User: What chemical problem does this site on the GrdX family protein from Eubacteriales pose for a minibinder?

Advisor: The site spans a helix rich in acidic and hydrophobic side chains, and loops mixing polar, basic and aromatic ones. A binder must cover the greasy patches while accommodating the charges beside them. All structures and outcomes here are computed predictions, not experimental measurements.

User: These are the sequences.

Target: MYRIVTNNRLCRDKYGSQVEMDYLENGSYLDVLLKVKDYIQKGWCLETHPMTGSLKPNQTPYKSVMISNRPVDREDFYNQEITMENSVSICQKFQAIRQTPDWPEHLREDYREVDLSLIEGALQKILNF

Starting binder: SERRDLAEEFEERLESFRKRGDFAALIPFLRAFRDRLEARLEDPSEAVRRAVRFLHAHVRSLLWDAPDGDPERRAHYAEVLAEVEALEARLNQ

Backbone model:
């Protein structure tokens, strides 16, 4: 079973009826990563990398991550824990250097579209659309 | 699909320039990509519309992140940003 953790309204609107979803309406990029980290600690599997794309976590406000409950062996569990710890640390580091701007809404929508496109690549592979 | 759309192509190439630190080559790339999208404005597909949004978001982010100590680079990003904003405005008419 697949699940998306996202703060991106476009992802919720387009895929919320097709995929189980944690929609963090007022959540930050960091909040998404922390929620995913909690799932990984409970044995869920990362299906997408939490730092996918060329935009930095202090540039875009939005992130979608796909996870699944498929079995995770011990090596993969440790690698995914390290991945999530590193992702949280990188996000915190960049935001400490310079906070994500309070972008105007039309630019926020552009950032939402970038995030949607990235998660759609993973969804097409899994959902056979 | 197996074929990448314009936005995915843009993302991958942009990341390549950023990893190499080749910011001087990045400006001509952004302009060339903008020109490529402009050529398709007469009958824009959803792929073209997505690519324009991607270009706008990334150029704005490059300007935001540009070092204060490099005013020439900041000026180039600001010029490209203005060009891309004009392109996006034409799409939204």
């Amino acid at each position: 079973m697949y699940r998306i953790v996202t703060n991106n309204r476009l992802c919720r609107d387009k895929y919320g009826s097709q995929v189980e979803m944690d929609y963090l309406e007022n959540g930050s990029y960091l909040d998404v990563l922390l929620k995913v980290k909690d799932y990984i600690q409970k044995g869920w599997c990362l299906e997408t990398h939490p730092m996918t794309g060329s935009l930095k976590p202090n540039q875009t406000p939005y992130k979608s991550v796909m996870i699944s409950n498929r079995p995770v062996d011990r090596e993969d569990f440790y690698n995914q824990e390290i991945t999530m710890e590193n992702s949280v640390s990188i996000c915190q580091k960049f935001q400490a250097i310079r906070q994500t701007p309070d972008w105007p809404e039309h630019l926020r929508e552009d950032y939402r579209e970038v995030d949607l496109s990235l998660i759609e690549g993973a969804l097409q592979k899994i959902l056979n659309f | 699909s197996e074929r990448r759309d314009l936005a995915e192509e843009f993302e991958e190439r942009l990341e390549s320039f950023r990893k190499r630190g080749d910011f001087a080559a990045l400006i001509p790339f952004l302009r060339a990509f903008r020109d490529r999208l402009e050529a398709r404005l007469e009958d824009p597909s959803e792929a073209v519309r997505r690519a324009v949004r991607f270009l706008h978001a990334h150029v704005r982010s490059l300007l935001w992140d540009a070092p204060d100590g490099d005013p020439e680079r900041r000026a180039h990003y600001a010029e490209v940003l203005a060009e891309v904003e004009a392109l996006e405005a034409r799409l939204n008419q």

The first trial is Glu15→Asp in binder helix 1, where the glutamate grazes target Ser54. What happens?

Advisor: It is predicted to be tolerated, with no gain, so the start remains the working design. The variant cannot be placed reliably, leaving its contacts unknown.

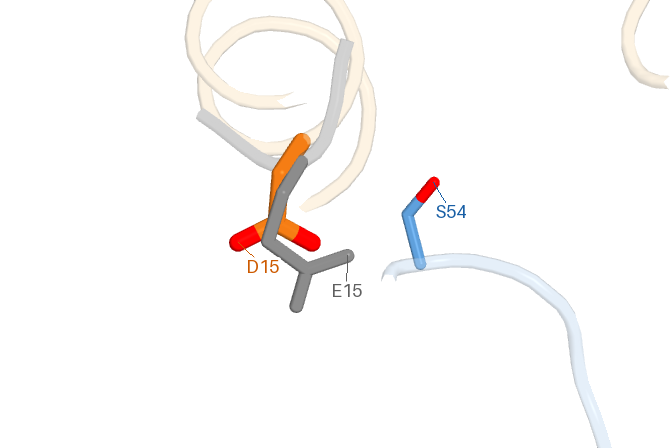
Glu15→Asp near target Ser54, with the old side chain gray, the new one orange and target residues blue. Throughout, dashed lines are the polar contacts of just the one model drawn; the text counts only contacts that most of the models share.

User: What about Trp64→Gln in helix 3? The tryptophan rests against target Arg98, Pro101 and Trp103, and its backbone hydrogen-bonds to Arg98.

Advisor: That is a predicted loss. No dependable binding arrangement emerges, probably because glutamine cannot replace the broad aromatic surface.

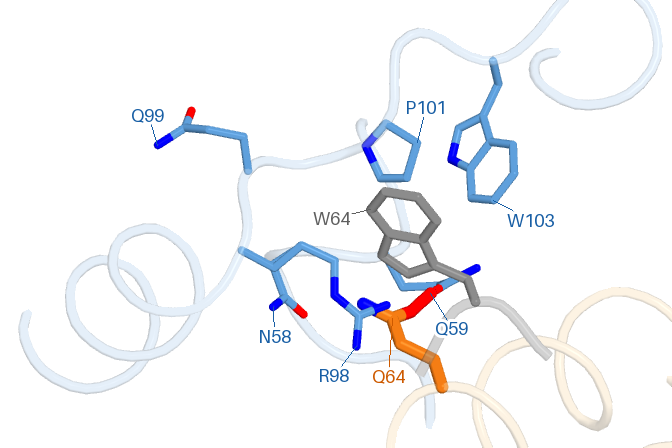
Trp64→Gln beside target Arg98, Pro101 and Trp103.

User: Binder Arg60, also in helix 3, lies against target Trp103 and Leu107. How does Arg60→Val fare?

Advisor: The modelled interface improves greatly, and this becomes the working design. Valine keeps both partners, and a compact, uncharged side chain likely suits their hydrophobic surface better. Elsewhere, binder Leu14 meets target Ser54, while binder Arg50 gains a salt bridge to target Glu113 but approaches the like-charged Lys14.

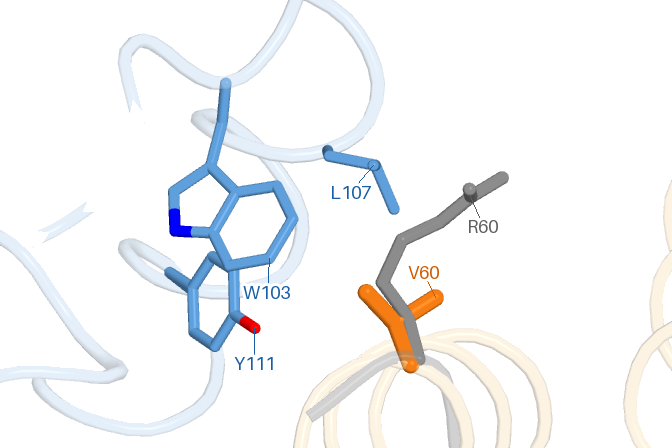
Arg60→Val with target Trp103, Leu107 and Tyr111.

User: Binder Asp65 forms a salt bridge with target Lys56. What does Asp65→Ala do?

Advisor: Predicted binding is about unchanged, so the working design keeps aspartate. Alanine only brushes target Gln59, suggesting that the bridge is dispensable.

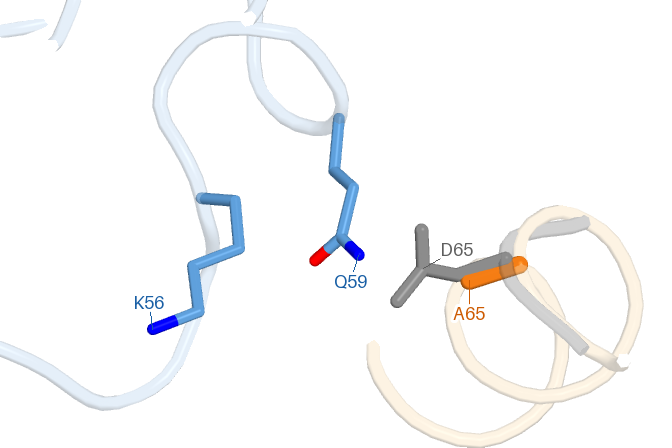
Asp65→Ala near target Lys56 and Gln59.

User: And Arg4→His with Glu11→Trp? Binder Arg4, in a loop, pairs with target Glu120, while Glu11 in helix 1 hydrogen-bonds to target Ser54, including its backbone.

Advisor: The pair is predicted to be tolerated, without displacing the working design. Histidine has no lasting partner and tryptophan just skims Ser54. The binder shifts and its His76 reaches target Ile97, so new contacts may offset the lost ones.

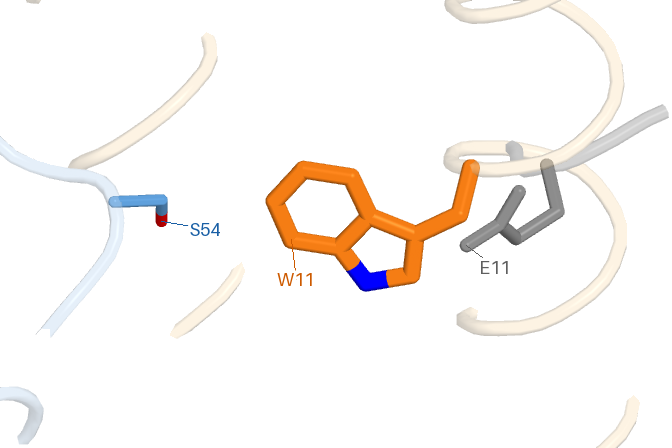
Glu11→Trp near target Ser54, with the old binder laid onto the new pose.

User: What follows from Phe54→Val with Val60→Leu? In helix 3, the phenylalanine covers target Glu113, Val114 and Ser117, and the valine touches Trp103 and Leu107.

Advisor: This variant is predicted to bind more weakly. Binder Val54 misses Ser117, Leu60 misses Trp103, and the binder moves, breaking its Glu11 hydrogen bonds. The fit along the helix seems disturbed, though neither change can be singled out.

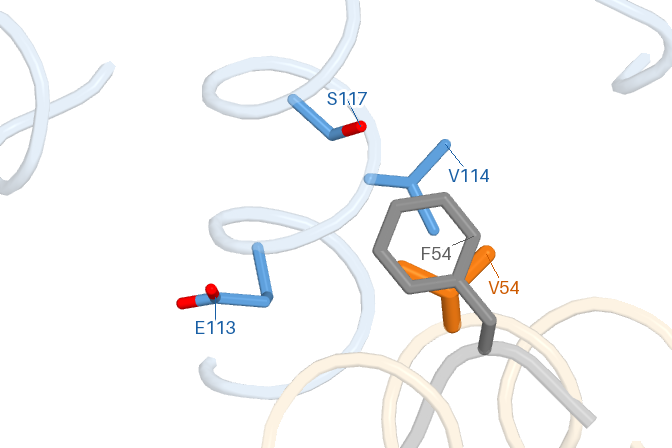
Phe54→Val facing target Glu113, Val114 and Ser117.

User: Binder His58 hydrogen-bonds to target Ser54 and nestles against Leu55 and Val114. What about His58→Asp?

Advisor: The modelled interface deteriorates sharply, and the binder finds no trustworthy placement. A carboxylate is probably costly to bury between hydrophobic side chains, and it lacks the ring that filled the space.

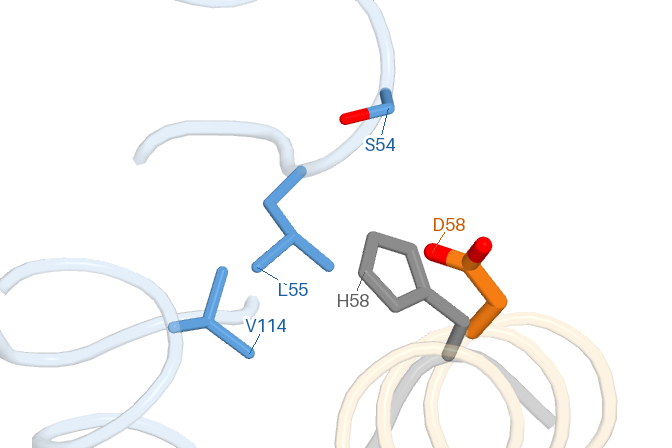
His58→Asp among target Ser54, Leu55 and Val114.

User: How about Ala57→Thr with Asp65→Lys? Binder Ala57 sits against target Asp110 and Tyr111, its backbone hydrogen-bonded to the tyrosine, while Asp65 pairs with target Lys56.

Advisor: Together they bring a large predicted loss. Threonine reaches target Val114 but loses the hydrogen bond, and lysine hovers near target Lys56, Gln59 and Arg98. Since alanine at 65 is tolerated, the missing salt bridge is an unlikely explanation. Crowding at 57, charge repulsion at 65, or both could be responsible.

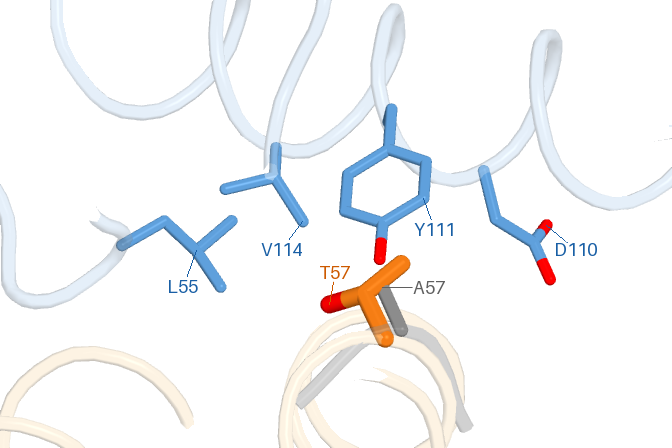
Ala57→Thr with target Leu55, Asp110, Tyr111 and Val114.

User: In the working design, Trp64 spreads across target Asn58, Gln59, Arg98, Gln99, Pro101 and Trp103. What does Trp64→Asp do?

Advisor: It is predicted to be severely damaging. As with glutamine, no reliable complex appears. Even with target Arg98 nearby, a negative charge apparently cannot substitute for the large ring.

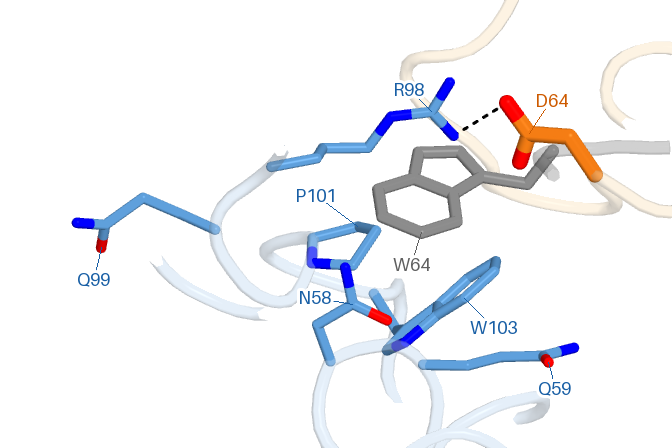
Trp64→Asp amid target Asn58, Gln59, Arg98, Gln99, Pro101 and Trp103.

User: And Arg18→Lys with Ser61→Ala? Arg18 in helix 1 lightly touches target Ser54, while Ser61 in helix 3 contacts target Gln59 and hydrogen-bonds to Tyr111.

Advisor: Weaker binding is predicted. Lysine makes no steady contact, and alanine keeps Gln59 but has no hydroxyl for Tyr111. The binder shifts, and its Glu11 and Leu14 release target Ser54. The missing hydroxyl is a plausible cause, though it is not tested alone.

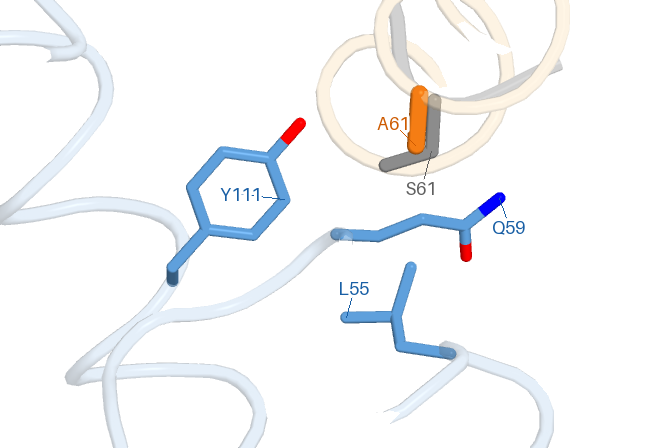
Ser61→Ala beside target Leu55, Gln59 and Tyr111.

User: What does Arg4→Glu do, given binder Arg4's salt bridge to target Glu120?

Advisor: The prediction is essentially neutral, and the working design stands. Glutamate stays out of regular contact, so this loop position probably has room to avoid the target's like charge.

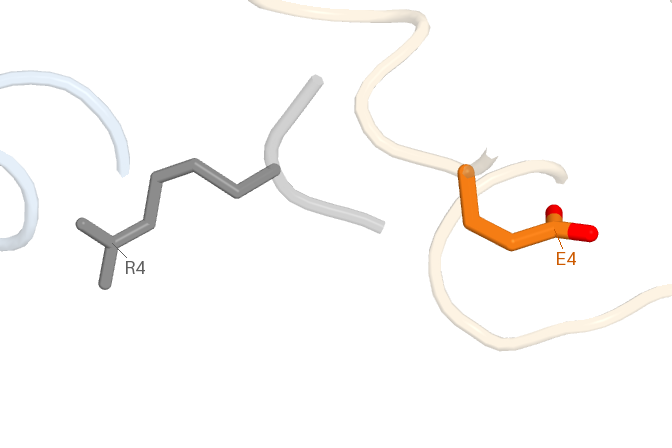
Arg4→Glu, with the old binder laid onto the new pose and no target residue close enough to draw.

User: What about Arg50→Lys with Phe54→Asp? Binder Arg50 bridges target Glu113 and Glu120, touches Ser117 and lies near Lys14. Phe54 covers Glu113, Val114 and Ser117.

Advisor: The predicted loss is large, with no credible docked arrangement. Aspartate would put a negative charge by target Val114 and Glu113, and lysine may span the glutamates less well than arginine. Their separate effects are unresolved.

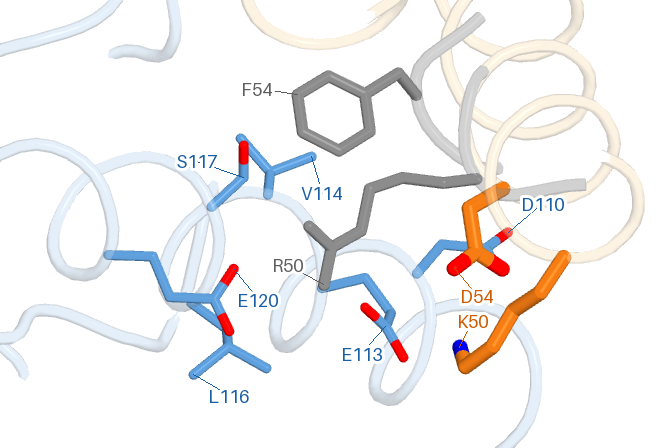
Arg50→Lys and Phe54→Asp, laid onto the earlier pose, near target Glu113, Val114, Ser117 and Glu120.

User: And Arg50→Pro, replacing that same partner of target Glu113 and Glu120?

Advisor: It is predicted to bind far more weakly. Proline scarcely reaches Glu113, the salt bridges vanish, and the binder shifts away from its helix 1 contacts with target Ser54. Proline may also distort helix 3, so charge need not be the whole explanation.

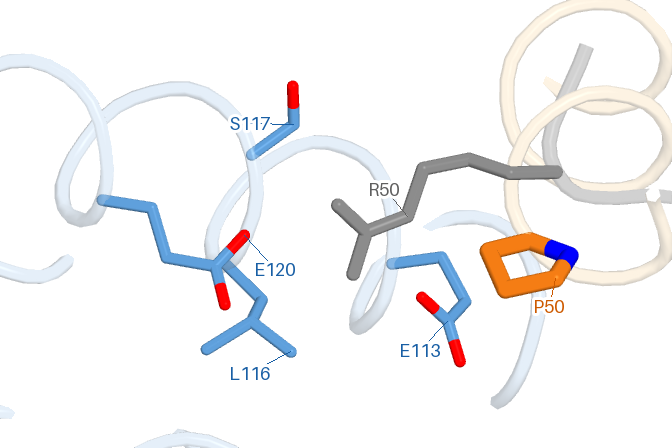
Arg50→Pro near target Glu113, Leu116, Ser117 and Glu120.

User: Binder Glu11 hydrogen-bonds to target Ser54. How does Glu11→Leu fare?

Advisor: The modelled interface deteriorates. Leucine finds no lasting partner, and binder Ala57 loses its hydrogen bond to target Tyr111. Glutamate probably helps seat the binder, although the tolerated Trp11 variant, with its second change and shifted pose, suggests it is not indispensable.

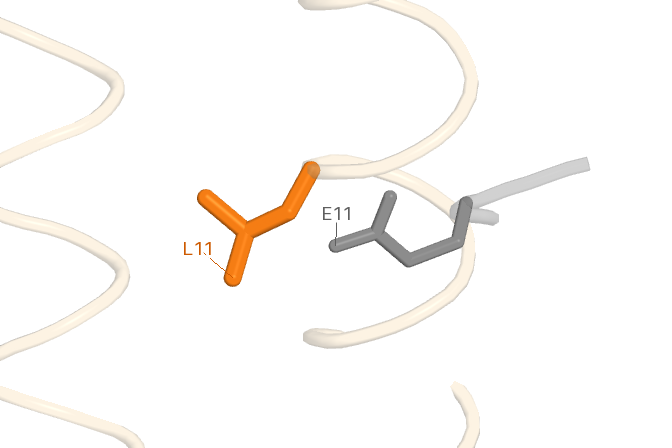
Glu11→Leu, with the old binder laid onto the new pose and no target residue close enough to draw.

User: What comes of Phe54→Ile with His56→Arg? Binder Phe54 meets target Glu113, Val114 and Ser117, while His56 touches Leu107 and hydrogen-bonds to Asp110.

Advisor: The pair is predicted to be advantageous and joins Val60 in the working design. Isoleucine retains Glu113 and Val114, while arginine keeps Leu107 and forms a salt bridge with Asp110. Binder Arg53 gives up its own bridge to Asp110, and binder Glu11 gains contact with target Leu118. Better charge pairing or a snugger fit could explain the gain, but neither change is isolated.

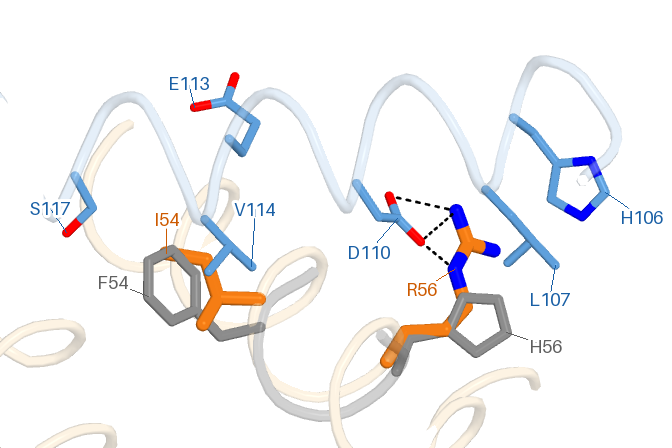
Phe54→Ile and His56→Arg facing target Leu107, Asp110, Glu113 and Val114.

User: Binder Ala86 in helix 4 has no regular target contact. What does Ala86→Glu do?

Advisor: There is no appreciable predicted change, and alanine stays. Glutamate also remains clear of the target, which likely explains the indifference.

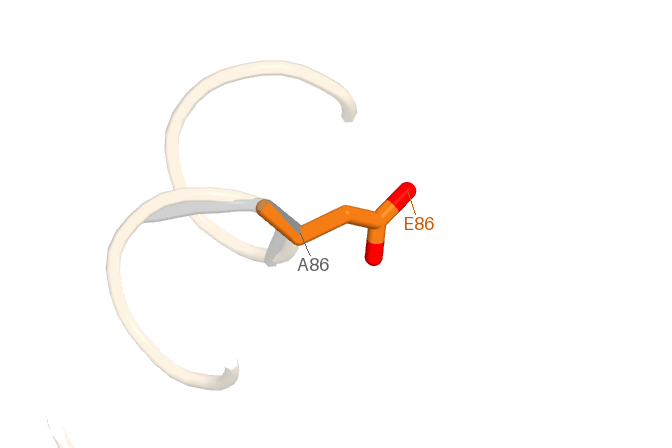
Ala86→Glu, with no target residue close enough to draw.

User: Which design is best overall?

Advisor: The one carrying Phe54→Ile, His56→Arg and Arg60→Val. It is predicted to bind far more tightly than the start, and its interface is modelled with confidence.

Final binder: SERRDLAEEFEERLESFRKRGDFAALIPFLRAFRDRLEARLEDPSEAVRRAVRILRAHVVSLLWDAPDGDPERRAHYAEVLAEVEALEARLNQ

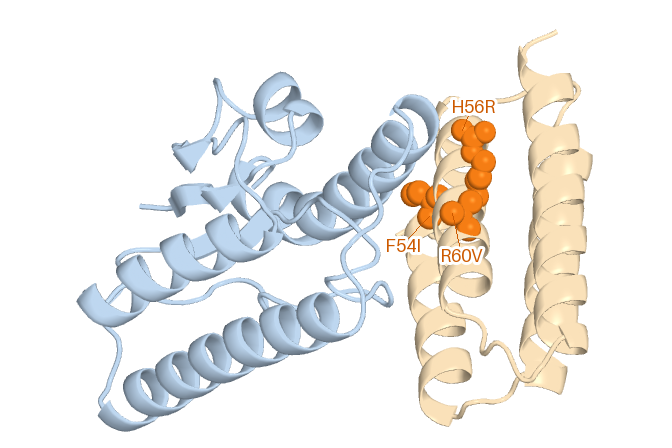
The final complex, target pale blue and binder pale orange, with side chains that differ from the start as orange spheres.

User: What does this target want from a binder?

Advisor: The predictions favor an interface carried by binder helix 3. They favor a large aromatic, Trp64, against target Arg98, Pro101 and Trp103, with compact Val60 on Trp103 and Leu107. Binder His58 supplies a polar ring between target Ser54, Leu55 and Val114.

Along the target's helix, they favor arginine at binder 50 for Glu113 and Glu120 and, as a pair, hydrophobic Ile54 over Val114 with Arg56 at Asp110. Small Ala57 and hydroxyl-bearing Ser61 beside target Tyr111 seem worth keeping, though that evidence comes from paired changes. From helix 1, Glu11 provides useful hydrogen bonds to target Ser54.

Binder positions 4, 15 and 86 accept the substitutions tried, and 65 accepts alanine. The predictions disfavor small or polar replacements for Trp64, aspartate at 58, proline at 50 and leucine at 11. Less certainly, they warn against aspartate at 54, extra bulk at 57 or 60, and a positive charge at 65.